User: I'm looking at a 63-residue minibinder against Damage-inducible protein DinB. Here are the two sequences, numbered from 1 along each chain.

Target: MKMTEMFLDELKQEAAGTRKTLERVPEGRNDWKPHEKSMPLGYLASLVASMPGWIDAMINRDELDFAPVGENKDKPKEWTTRAELLAQFDENLAKAEAALKSTTDEHLMTNWRLLAHGYEVSNLPRYKNIRTGVINHWAHHRGQLTVYLRLNEGLVPALYGPSADERF
Starting binder: GRKITDEEFEELMPEFLQLLKKHLNEPKGLSDDEYEKIEEIFDLLKDHKDGDDVQFIWNFFFR

This is the structural model for those sequences.
Amino acid sequence: MKMTEMFLDELKQEAAGTRKTLERVPEGRNDWKPHEKSMPLGYLASLVASMPGWIDAMINRDELDFAPVGENKDKPKEWTTRAELLAQFDENLAKAEAALKSTTDEHLMTNWRLLAHGYEVSNLPRYKNIRTGVINHWAHHRGQLTVYLRLNEGLVPALYGPSADERF
Amino acid sequence: GRKITDEEFEELMPEFLQLLKKHLNEPKGLSDDEYEKIEEIFDLLKDHKDGDDVQFIWNFFFR
Repeated sequence: MKMTEMFLDELKQEAAGTRKTLERVPEGRNDWKPHEKSMPLGYLASLVASMPGWIDAMINRDELDFAPVGENKDKPKEWTTRAELLAQFDENLAKAEAALKSTTDEHLMTNWRLLAHGYEVSNLPRYKNIRTGVINHWAHHRGQLTVYLRLNEGLVPALYGPSADERF
Repeated sequence: GRKITDEEFEELMPEFLQLLKKHLNEPKGLSDDEYEKIEEIFDLLKDHKDGDDVQFIWNFFFR
């Protein structure tokens, strides 16, 4: 099995559960957070919706400064309505799927530079960035988001098995 | 506590990013002392007028 096929299968499987989760995010609660040190709900949801789009940058660019001096064109967009949030997710997912379909395992073995504030903070194979920086990291933040749903009386989807609200 | 000056921000930012680079690239990551250090630096940087970028980095890699 090619890495490209494995990543595409993983992305599609995780995307279905992620869309269900985002569909249940309440409107009008973007500033709510469970603790002073936690991310606000609106920010966390936007992060979960936008992370698939990083796969496109990891495939189709040689580097990305994710906190550049000046304007950051790659920041997740703010949102007000659930429709806006879902549109952000659907657009980023489409970019990720197209990028994975257009690349090769050979290309994924080449290095990719992650910059912050003009400094190189990582120079690793593209496949490591995709696996760890997006796929695994995305599931982590989705897990946080499902707790936020519960705390806001939302319905938690069945993801890897039943939830209290939904059979698998 | 007081907000750090622009000069202090630019002096601390390279150290923050060096620890971030170690966190991202080394299999063992940061030691406990290094985690304490990067948290202290983060707390100073995040409240500066340019600290929104630092908060974004922190949320993405440490939350």

Which surface of the target does the binder cover?

Reply: A mostly greasy one with a polar rim. Target helices supply Y43, L47, M51 and W54 on one side and H137, H140 and H141 on the other. Loops add K37 to M39, F66, A67, N72, K75 and P76, and a strand region brings A116, Y119, E120 and V121, with H117 in a loop beside it.

The binder meets this with two helices and its tail. In helix 1, M13, L17, L20 and L24 lie along H117, A116, Y119 and V121, while K21 forms a salt bridge with E120 and the N25 side chain hydrogen-bonds to the backbone of V121. In helix 3, F56, I57, F60 and F61 fill the greasy area around W54 and F66. R63, in the C-terminal loop, reaches K37. Everything we discuss is computed, structures and outcomes alike: each verdict on binding is a prediction drawn from a modelled interface, not a measurement.

User: Take the starting design as the baseline. The first design carries F56W in helix 3 and R63Y in the C-terminal loop. Do these substitutions do anything to predicted binding at all?

Reply: Not really; the pair is predicted to be neutral, so the baseline stays. F56 sits against target Y43, W54, F66 and P76. W56 keeps all four, adds K75, and its side chain hydrogen-bonds to the backbone of F66. At the tail, R63 gives up its hydrogen bonds to K37 and H140, and Y63 only grazes M39 and H141. Nearby, F60 loses M51. Gains at one position may be offsetting losses at the other, though the pair can't show that.

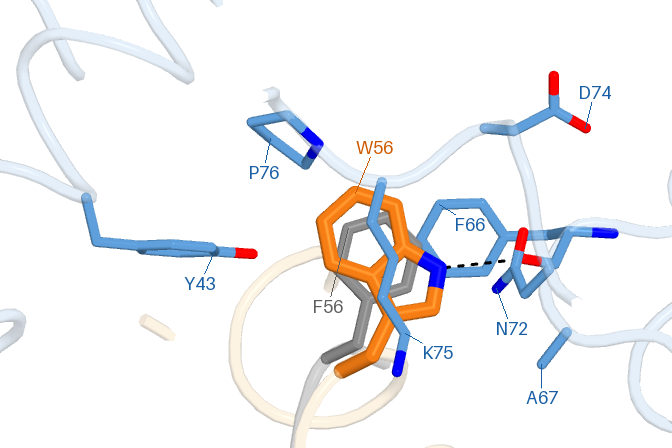
Binder F56W, with the old side chain in gray, the new one in orange and target residues including Y43, F66, K75 and P76 in blue. Each close-up shows one of several predicted models, with close polar atoms joined by dashes; the discussion ignores those that don't recur across predictions.

User: Next is E10D, near the start of helix 1. Is this design predicted to bind the target less well than the baseline?

Reply: No, comparable binding is predicted, and the baseline is unchanged. E10 is only marginally in touch with target H117, and D10 has no steady contact at all. Aspartate keeps the negative charge on a shorter side chain, so probably little was at stake here to begin with.

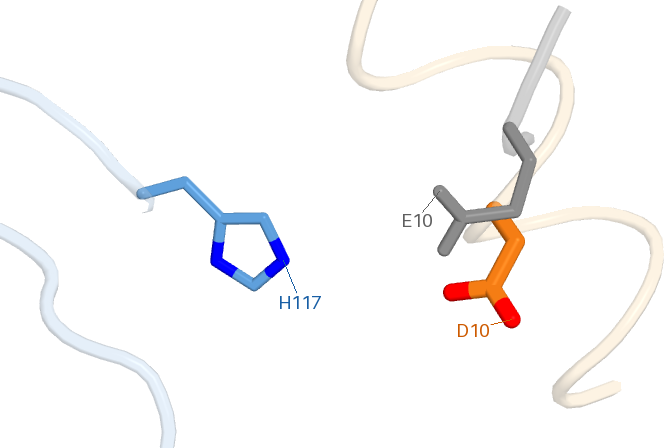
Binder E10D beside target H117.

User: Now N25L, late in helix 1, together with N59L in helix 3. How would you classify this design: affinity-enhancing, affinity-reducing or neutral?

Reply: Affinity-reducing, by prediction, so it is set aside. In the baseline, the N25 side chain hydrogen-bonds to the backbone of V121 and touches S122, while N59 rests against M39. With both leucines in place, the model gives no placement reliable enough to read contacts from. Leucine can't make a side-chain hydrogen bond, which may count against it at 25, but the two substitutions aren't separated.

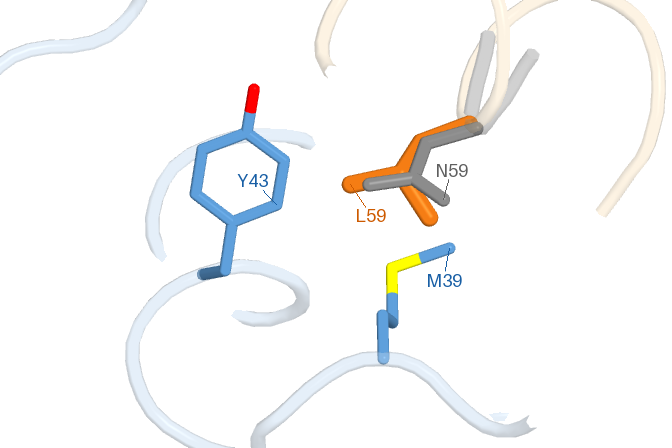
Binder N59L near target M39 and Y43.

User: The next design has N59D in helix 3 and R63K in the tail. Should it be considered a gain-of-binding variant?

Reply: No, predicted binding is neutral, and the baseline holds. D59 stays against M39 and also reaches Y43. K63 keeps both of arginine's hydrogen bonds, from its side chain to the backbone of K37 and from its own backbone to H140, while its packing moves from K37 to S38 and M39. Lysine carries the same positive charge as arginine, which may be why the tail adapts so easily.

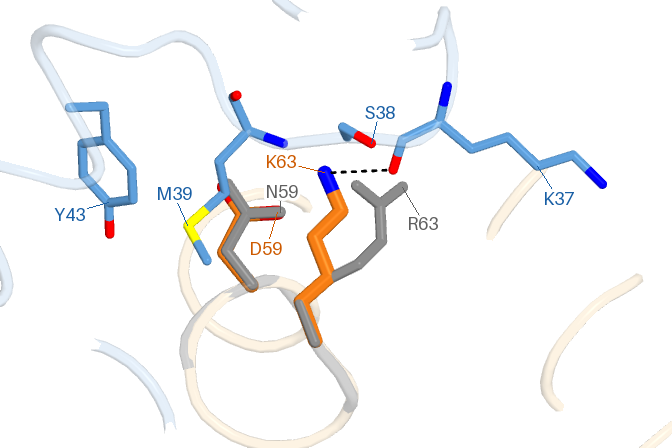
Binder R63K and N59D near target K37, S38, M39 and Y43.

User: What about L20V, in the middle of helix 1? Does it do anything to predicted binding at all?

Reply: Not really; it's predicted to be neutral, and the baseline stays. L20 lies against target V121, and the shorter V20 only just reaches it. Elsewhere, I57 picks up A116. Valine is still hydrophobic, so the modest loss of reach seems to be tolerated.

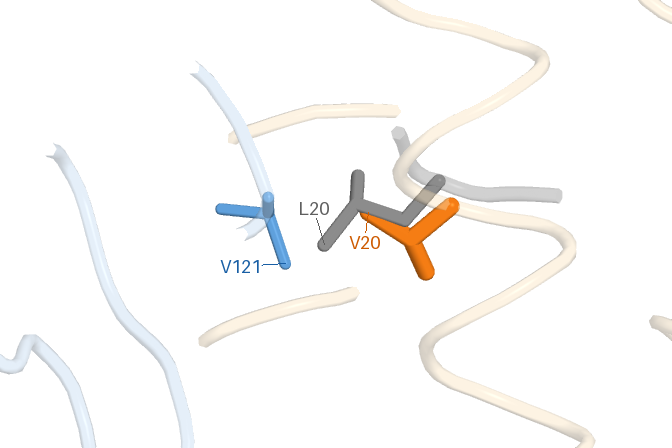
Binder L20V beside target V121.

User: Then F60L, in helix 3. Is this design predicted to bind less well than the baseline?

Reply: No; better binding is predicted, and F60L is carried forward into a new baseline. F60 touches M51, W54, F66 and H137, and its backbone hydrogen-bonds to H137. L60 keeps everything except M51. Around it, F56 gains K75 and I57 loses A67. That tally doesn't explain an improvement. Leucine is smaller than phenylalanine and may simply fit this greasy spot more comfortably, but that is a guess.

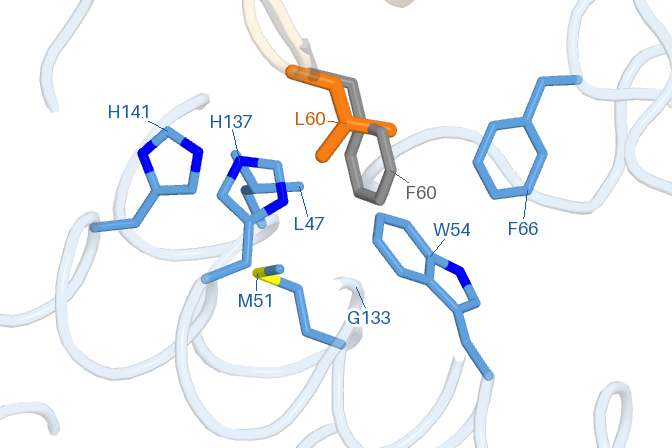
Binder F60L among target residues including M51, W54, F66 and H137.

User: With L60 in the baseline, the next substitution is D53I, also in helix 3. How would you classify it?

Reply: Affinity-reducing, by prediction, and it isn't kept. In the baseline, D53 forms a salt bridge with target K75, hydrogen-bonds to N72 and touches A67. The model offers no trustworthy placement for I53, so its new contacts can't be read. Isoleucine has neither charge nor polar atoms in its side chain, so it can't replace the salt bridge or the hydrogen bond, and that is the likely cost.

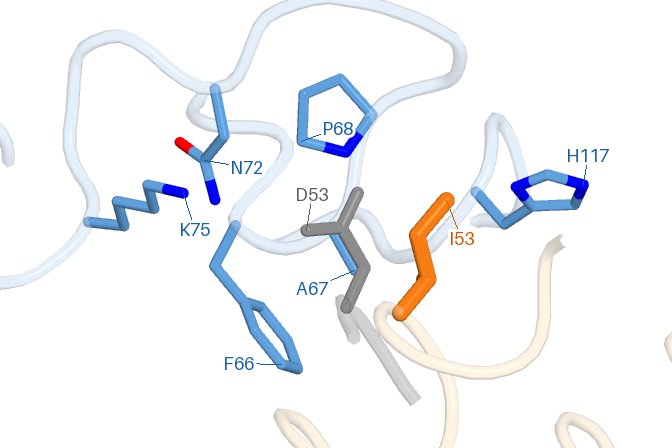
Binder D53I near target A67, N72 and K75.

User: Now two substitutions in helix 1, E7D and P14F. Should this design be considered a gain-of-binding variant?

Reply: No, predicted binding is neutral, and the baseline is unchanged. Position 7 has no steady contact with the target before or after. P14 has none either, but F14 reaches Y119, a sensible meeting of two aromatic rings. Elsewhere, I57 gains A67, while D53 loses its packing on N72 and F56 loses W54. Those small shifts may cancel the new contact.

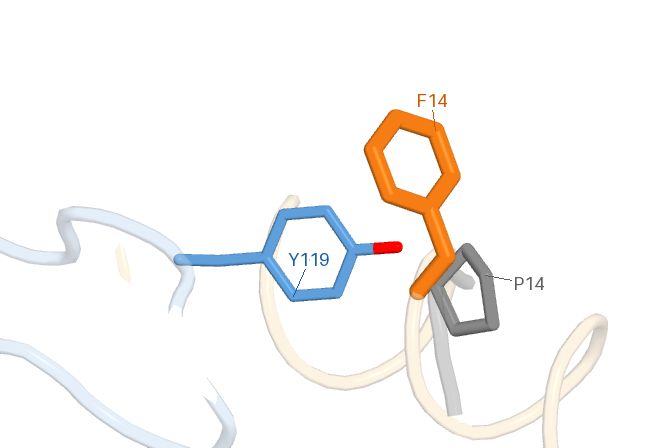
Binder P14F beside target Y119.

User: Back to position 60, with L60I. Does it do anything to predicted binding at all?

Reply: Not really; it's predicted to be neutral, so L60 remains. I60 keeps every contact leucine has: W54, F66 and H137, plus the backbone hydrogen bond to H137. I57 also gains A67. The two side chains are equally large and similarly greasy, which fits the lack of change.

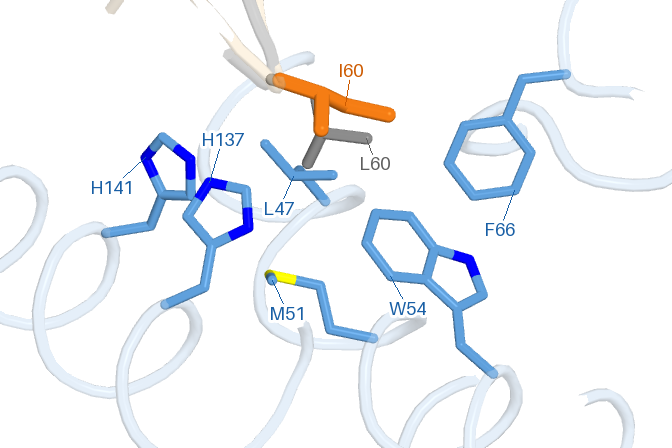
Binder L60I near target W54, F66 and H137.

User: And L60V at the same position? Is its predicted binding weaker than the baseline's?

Reply: No, comparable binding is predicted, and again the baseline stays. The contacts alone would suggest a cost: V60 keeps only W54, losing F66, H137 and the backbone hydrogen bond. They don't explain why the predicted effect is so small. What valine does retain is a hydrophobic side chain.

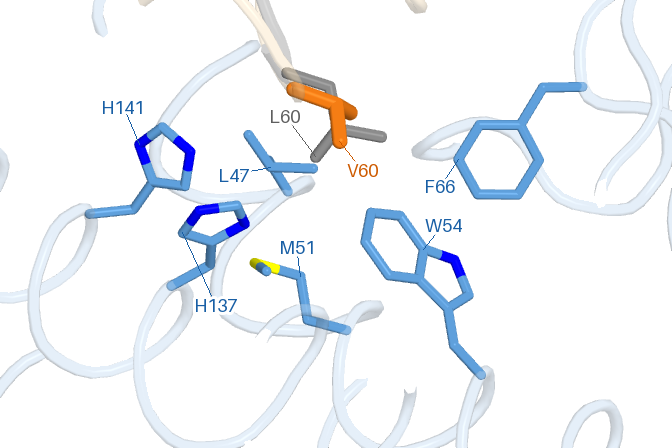
Binder L60V near target W54, F66 and H137.

User: The next design combines L24T in helix 1 with F56Q in helix 3. How would you classify it?

Reply: Affinity-reducing, by prediction, and it is dropped. L24 lies against V121, and F56 sits among W54, F66, K75 and P76. Neither replacement gets a placement the model can stand behind. Both substitutions put a polar side chain where a greasy one was, a poor match for hydrophobic surroundings, but the pair doesn't show which one costs more.

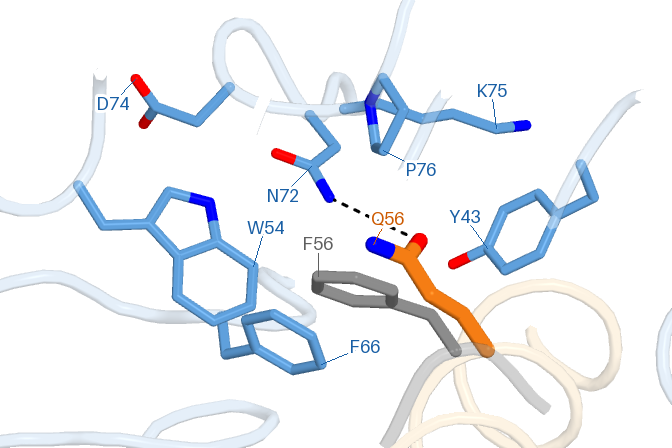
Binder F56Q near target W54, F66, K75 and P76.

User: Now L17G and Q18L, neighbours in helix 1. Should this design be considered a gain-of-binding variant?

Reply: Yes, it is predicted to gain binding, and by a large margin. Both substitutions go into the new baseline. L17 touches A116 and Y119, whereas G17 comes only faintly near V121. Q18 has a weak brush with Y119, and L18 has no steady contact. The gains are next door: F9 and E10 now meet H117, and P14 meets Y119. Removing the bulk of leucine 17 may let those neighbours come closer. Still, the two substitutions arrive together, so neither can claim the result alone.

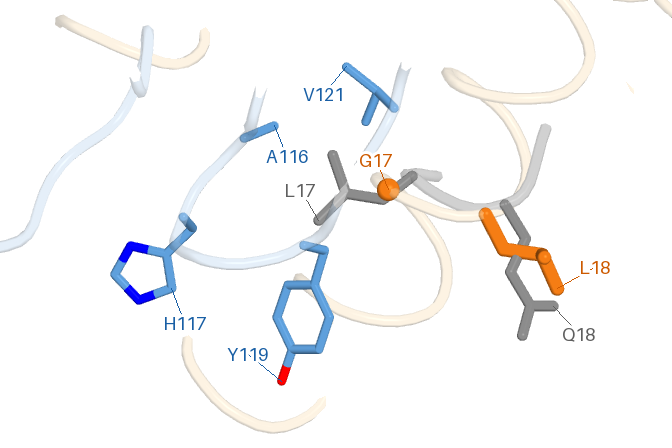
Binder L17G and Q18L near target A116, H117, Y119 and V121.

User: On that baseline, what about R63K by itself? Does it do anything to predicted binding at all?

Reply: Not really; it's predicted to be neutral, and R63 stays. R63 hydrogen-bonds through its side chain to the backbone of K37 and rests on K37 and S38. K63 loses that hydrogen bond but keeps both neighbours and adds M39. The added packing may make up for the lost bond.

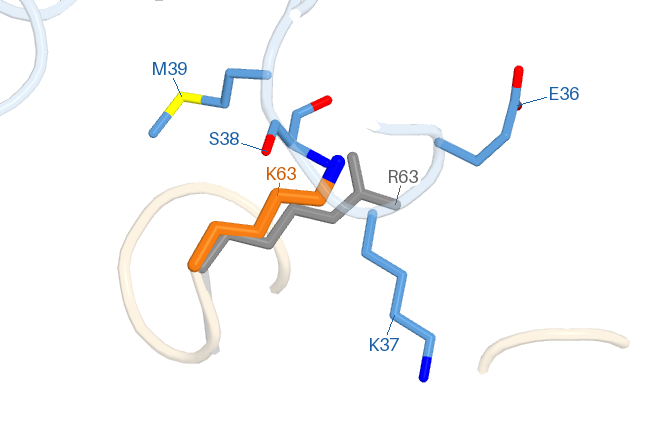
Binder R63K near target K37, S38 and M39.

User: Next come three substitutions in helix 1: P14L, K21V and N25H. Is this design predicted to bind less well than the baseline?

Reply: Yes, binding is predicted to be much weaker, so the baseline stands. L14 keeps the contact with Y119. K21 loses its salt bridge with E120, and V21 only skims E120 and V121. H25 gives up asparagine's hydrogen bond to the backbone of V121 and lies against S122 instead. E10 also loses its packing on H117. An uncharged valine can't pair with E120, so that loss is a reasonable suspect, but the three substitutions aren't tested apart.

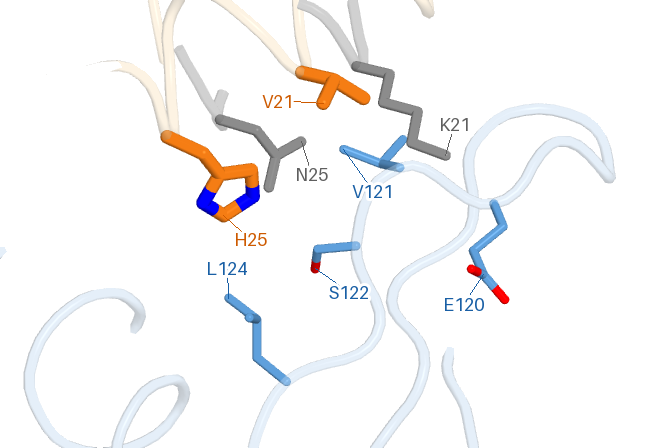
Binder N25H and K21V near target E120, V121 and S122.

User: Then E10S in helix 1 with D52H in helix 3. How would you classify this one?

Reply: Strongly affinity-reducing, by prediction, and it isn't carried forward. In this baseline E10 has a real role, hydrogen-bonding to H117 and resting against it; S10 has no steady contact. Position 52 stays at the edge of K75 either way. D53 also loses its hydrogen bond to N72 and L60 loses L47, while I57 gains A116. Serine is shorter and uncharged, which may explain the loss at H117, though D52H could contribute to the outcome as well.

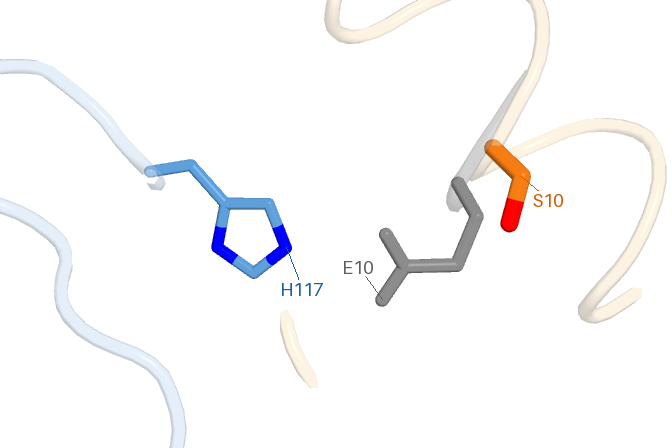
Binder E10S beside target H117.

User: Now N25S in helix 1, with F56H and L60A in helix 3. Should this design be considered a gain-of-binding variant?

Reply: No, it is predicted to lose binding, and heavily, so the baseline remains. S25 has no steady contact, and the hydrogen bond to the backbone of V121 is gone. H56 gains a hydrogen bond to Y43 and keeps F66 and P76, but loses W54 and K75. A60 retains only the backbone hydrogen bond to H137, without leucine's packing on L47, W54, F66 and H137. F61 loses H137 too. Alanine's small side chain probably leaves the greasy area underfilled, but the three effects can't be divided.

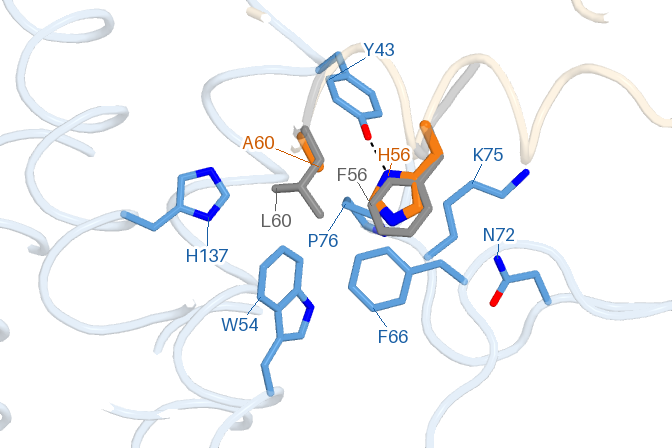
Binder F56H and L60A near target Y43, W54, F66 and H137.

User: P14F comes up again, this time alone and on the current baseline. Does it do anything to predicted binding at all?

Reply: Not really; it's predicted to be neutral, and P14 stays. Both proline and phenylalanine touch Y119 here, while F9 loses H117. With Y119 already in contact, the larger aromatic side chain may have little to add.

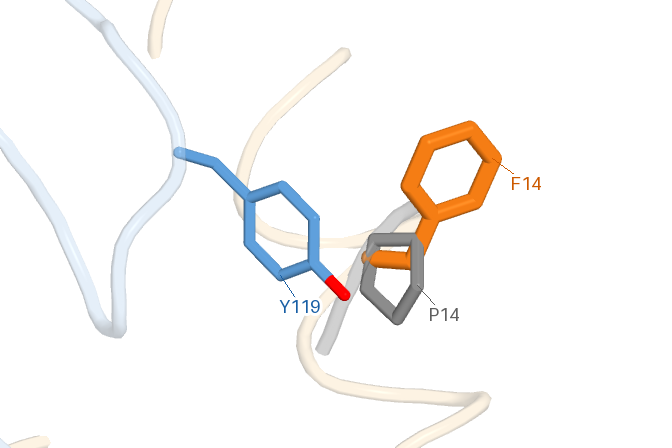
Binder P14F beside target Y119.

User: And D53I returns, now with R63Q. Is this design predicted to bind less well than the baseline?

Reply: Yes, binding is predicted to be much weaker, and the baseline stays. I53 keeps A67 but loses the hydrogen bond to N72 and the salt bridge with K75. Q63 loses the hydrogen bond to the backbone of K37 and touches only M39. F9 also drops H117, and F61 drops L114. D53I alone is already predicted to weaken binding on an earlier baseline, so the missing charge at 53 is a likely contributor; the share due to R63Q is unknown.

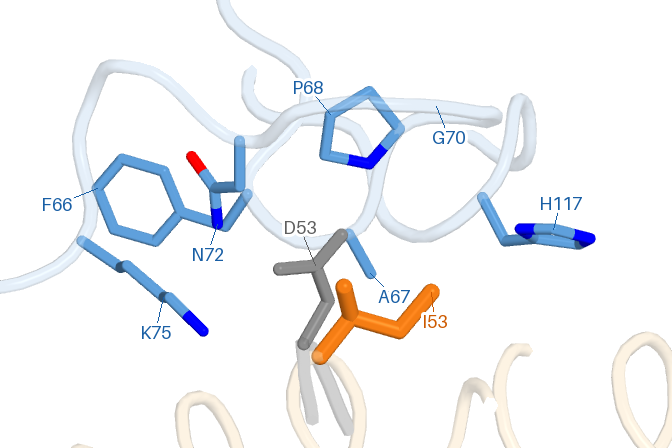
Binder D53I near target A67, N72 and K75.

User: The next design carries P14F and G17A in helix 1, plus R63K in the tail. How would you classify it?

Reply: Affinity-enhancing, by prediction, and all three substitutions are carried forward. F14 keeps Y119. A17 now rests against Y119 too, where G17 only came near V121. K63 hydrogen-bonds to the backbone of both K37 and S38 and adds M39 to its packing. F9 loses H117. P14F and R63K are each predicted to be neutral alone on this same baseline, so G17A may matter most, perhaps because alanine suits a helix better than glycine. It isn't tested alone, however, and the three may work together.

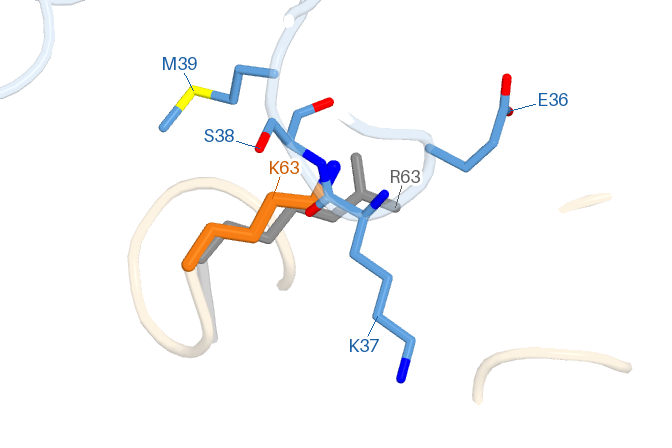
Binder R63K near target K37, S38 and M39.

User: So which design is the best overall, and how does it compare with the start?

Reply: This last one. It is predicted to bind far better than the starting design, from which it differs by P14F, L17A, Q18L, F60L and R63K.

Best design: GRKITDEEFEELMFEFALLLKKHLNEPKGLSDDEYEKIEEIFDLLKDHKDGDDVQFIWNLFFK

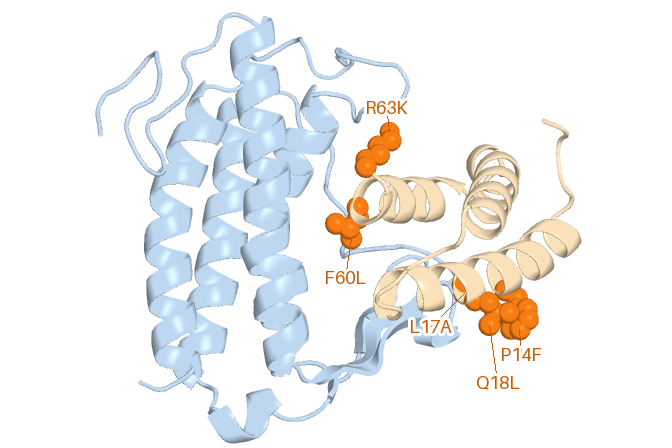
The whole modelled complex, with the target in pale blue, the binder in pale orange, and the side chains that differ from the start shown as orange spheres.

User: What, then, does this target want from a binder?

Reply: The predictions favor a greasy core with well-placed polar partners around it. In helix 3, position 60 faces W54, F66 and H137 and favors a mid-sized aliphatic side chain: leucine improves on phenylalanine, isoleucine and valine are comparable to leucine, and alanine appears only in a heavily weakened combination. Position 56, near W54, F66 and P76, accepts phenylalanine, or tryptophan in a neutral pair; glutamine and histidine both occur in weakened designs. F61 and I57 add to the same greasy surface but are never varied.

Position 53 has the clearest polar lesson. Aspartate pairs with K75 and N72, and isoleucine alone is predicted to weaken binding.

In helix 1, K21 answers E120, and N25 reaches the backbone of V121. Keeping both is the cautious choice: every replacement at 25 and the only one at 21 fall in weakened designs, though always in company. E10 deserves similar care once it engages H117. Position 20 needs only a modest hydrophobic side chain, and threonine at 24 is suspect, though tested only beside F56Q. Position 17 seems to favor something small, with alanine in the best design, while position 14 tolerates proline or phenylalanine against Y119.

At the tail, arginine and lysine are near equals beside the K37 to M39 loop. So the things to avoid are losing the charge at 53, placing polar side chains in the greasy core, and giving up the polar contacts to E120 and V121 without a replacement.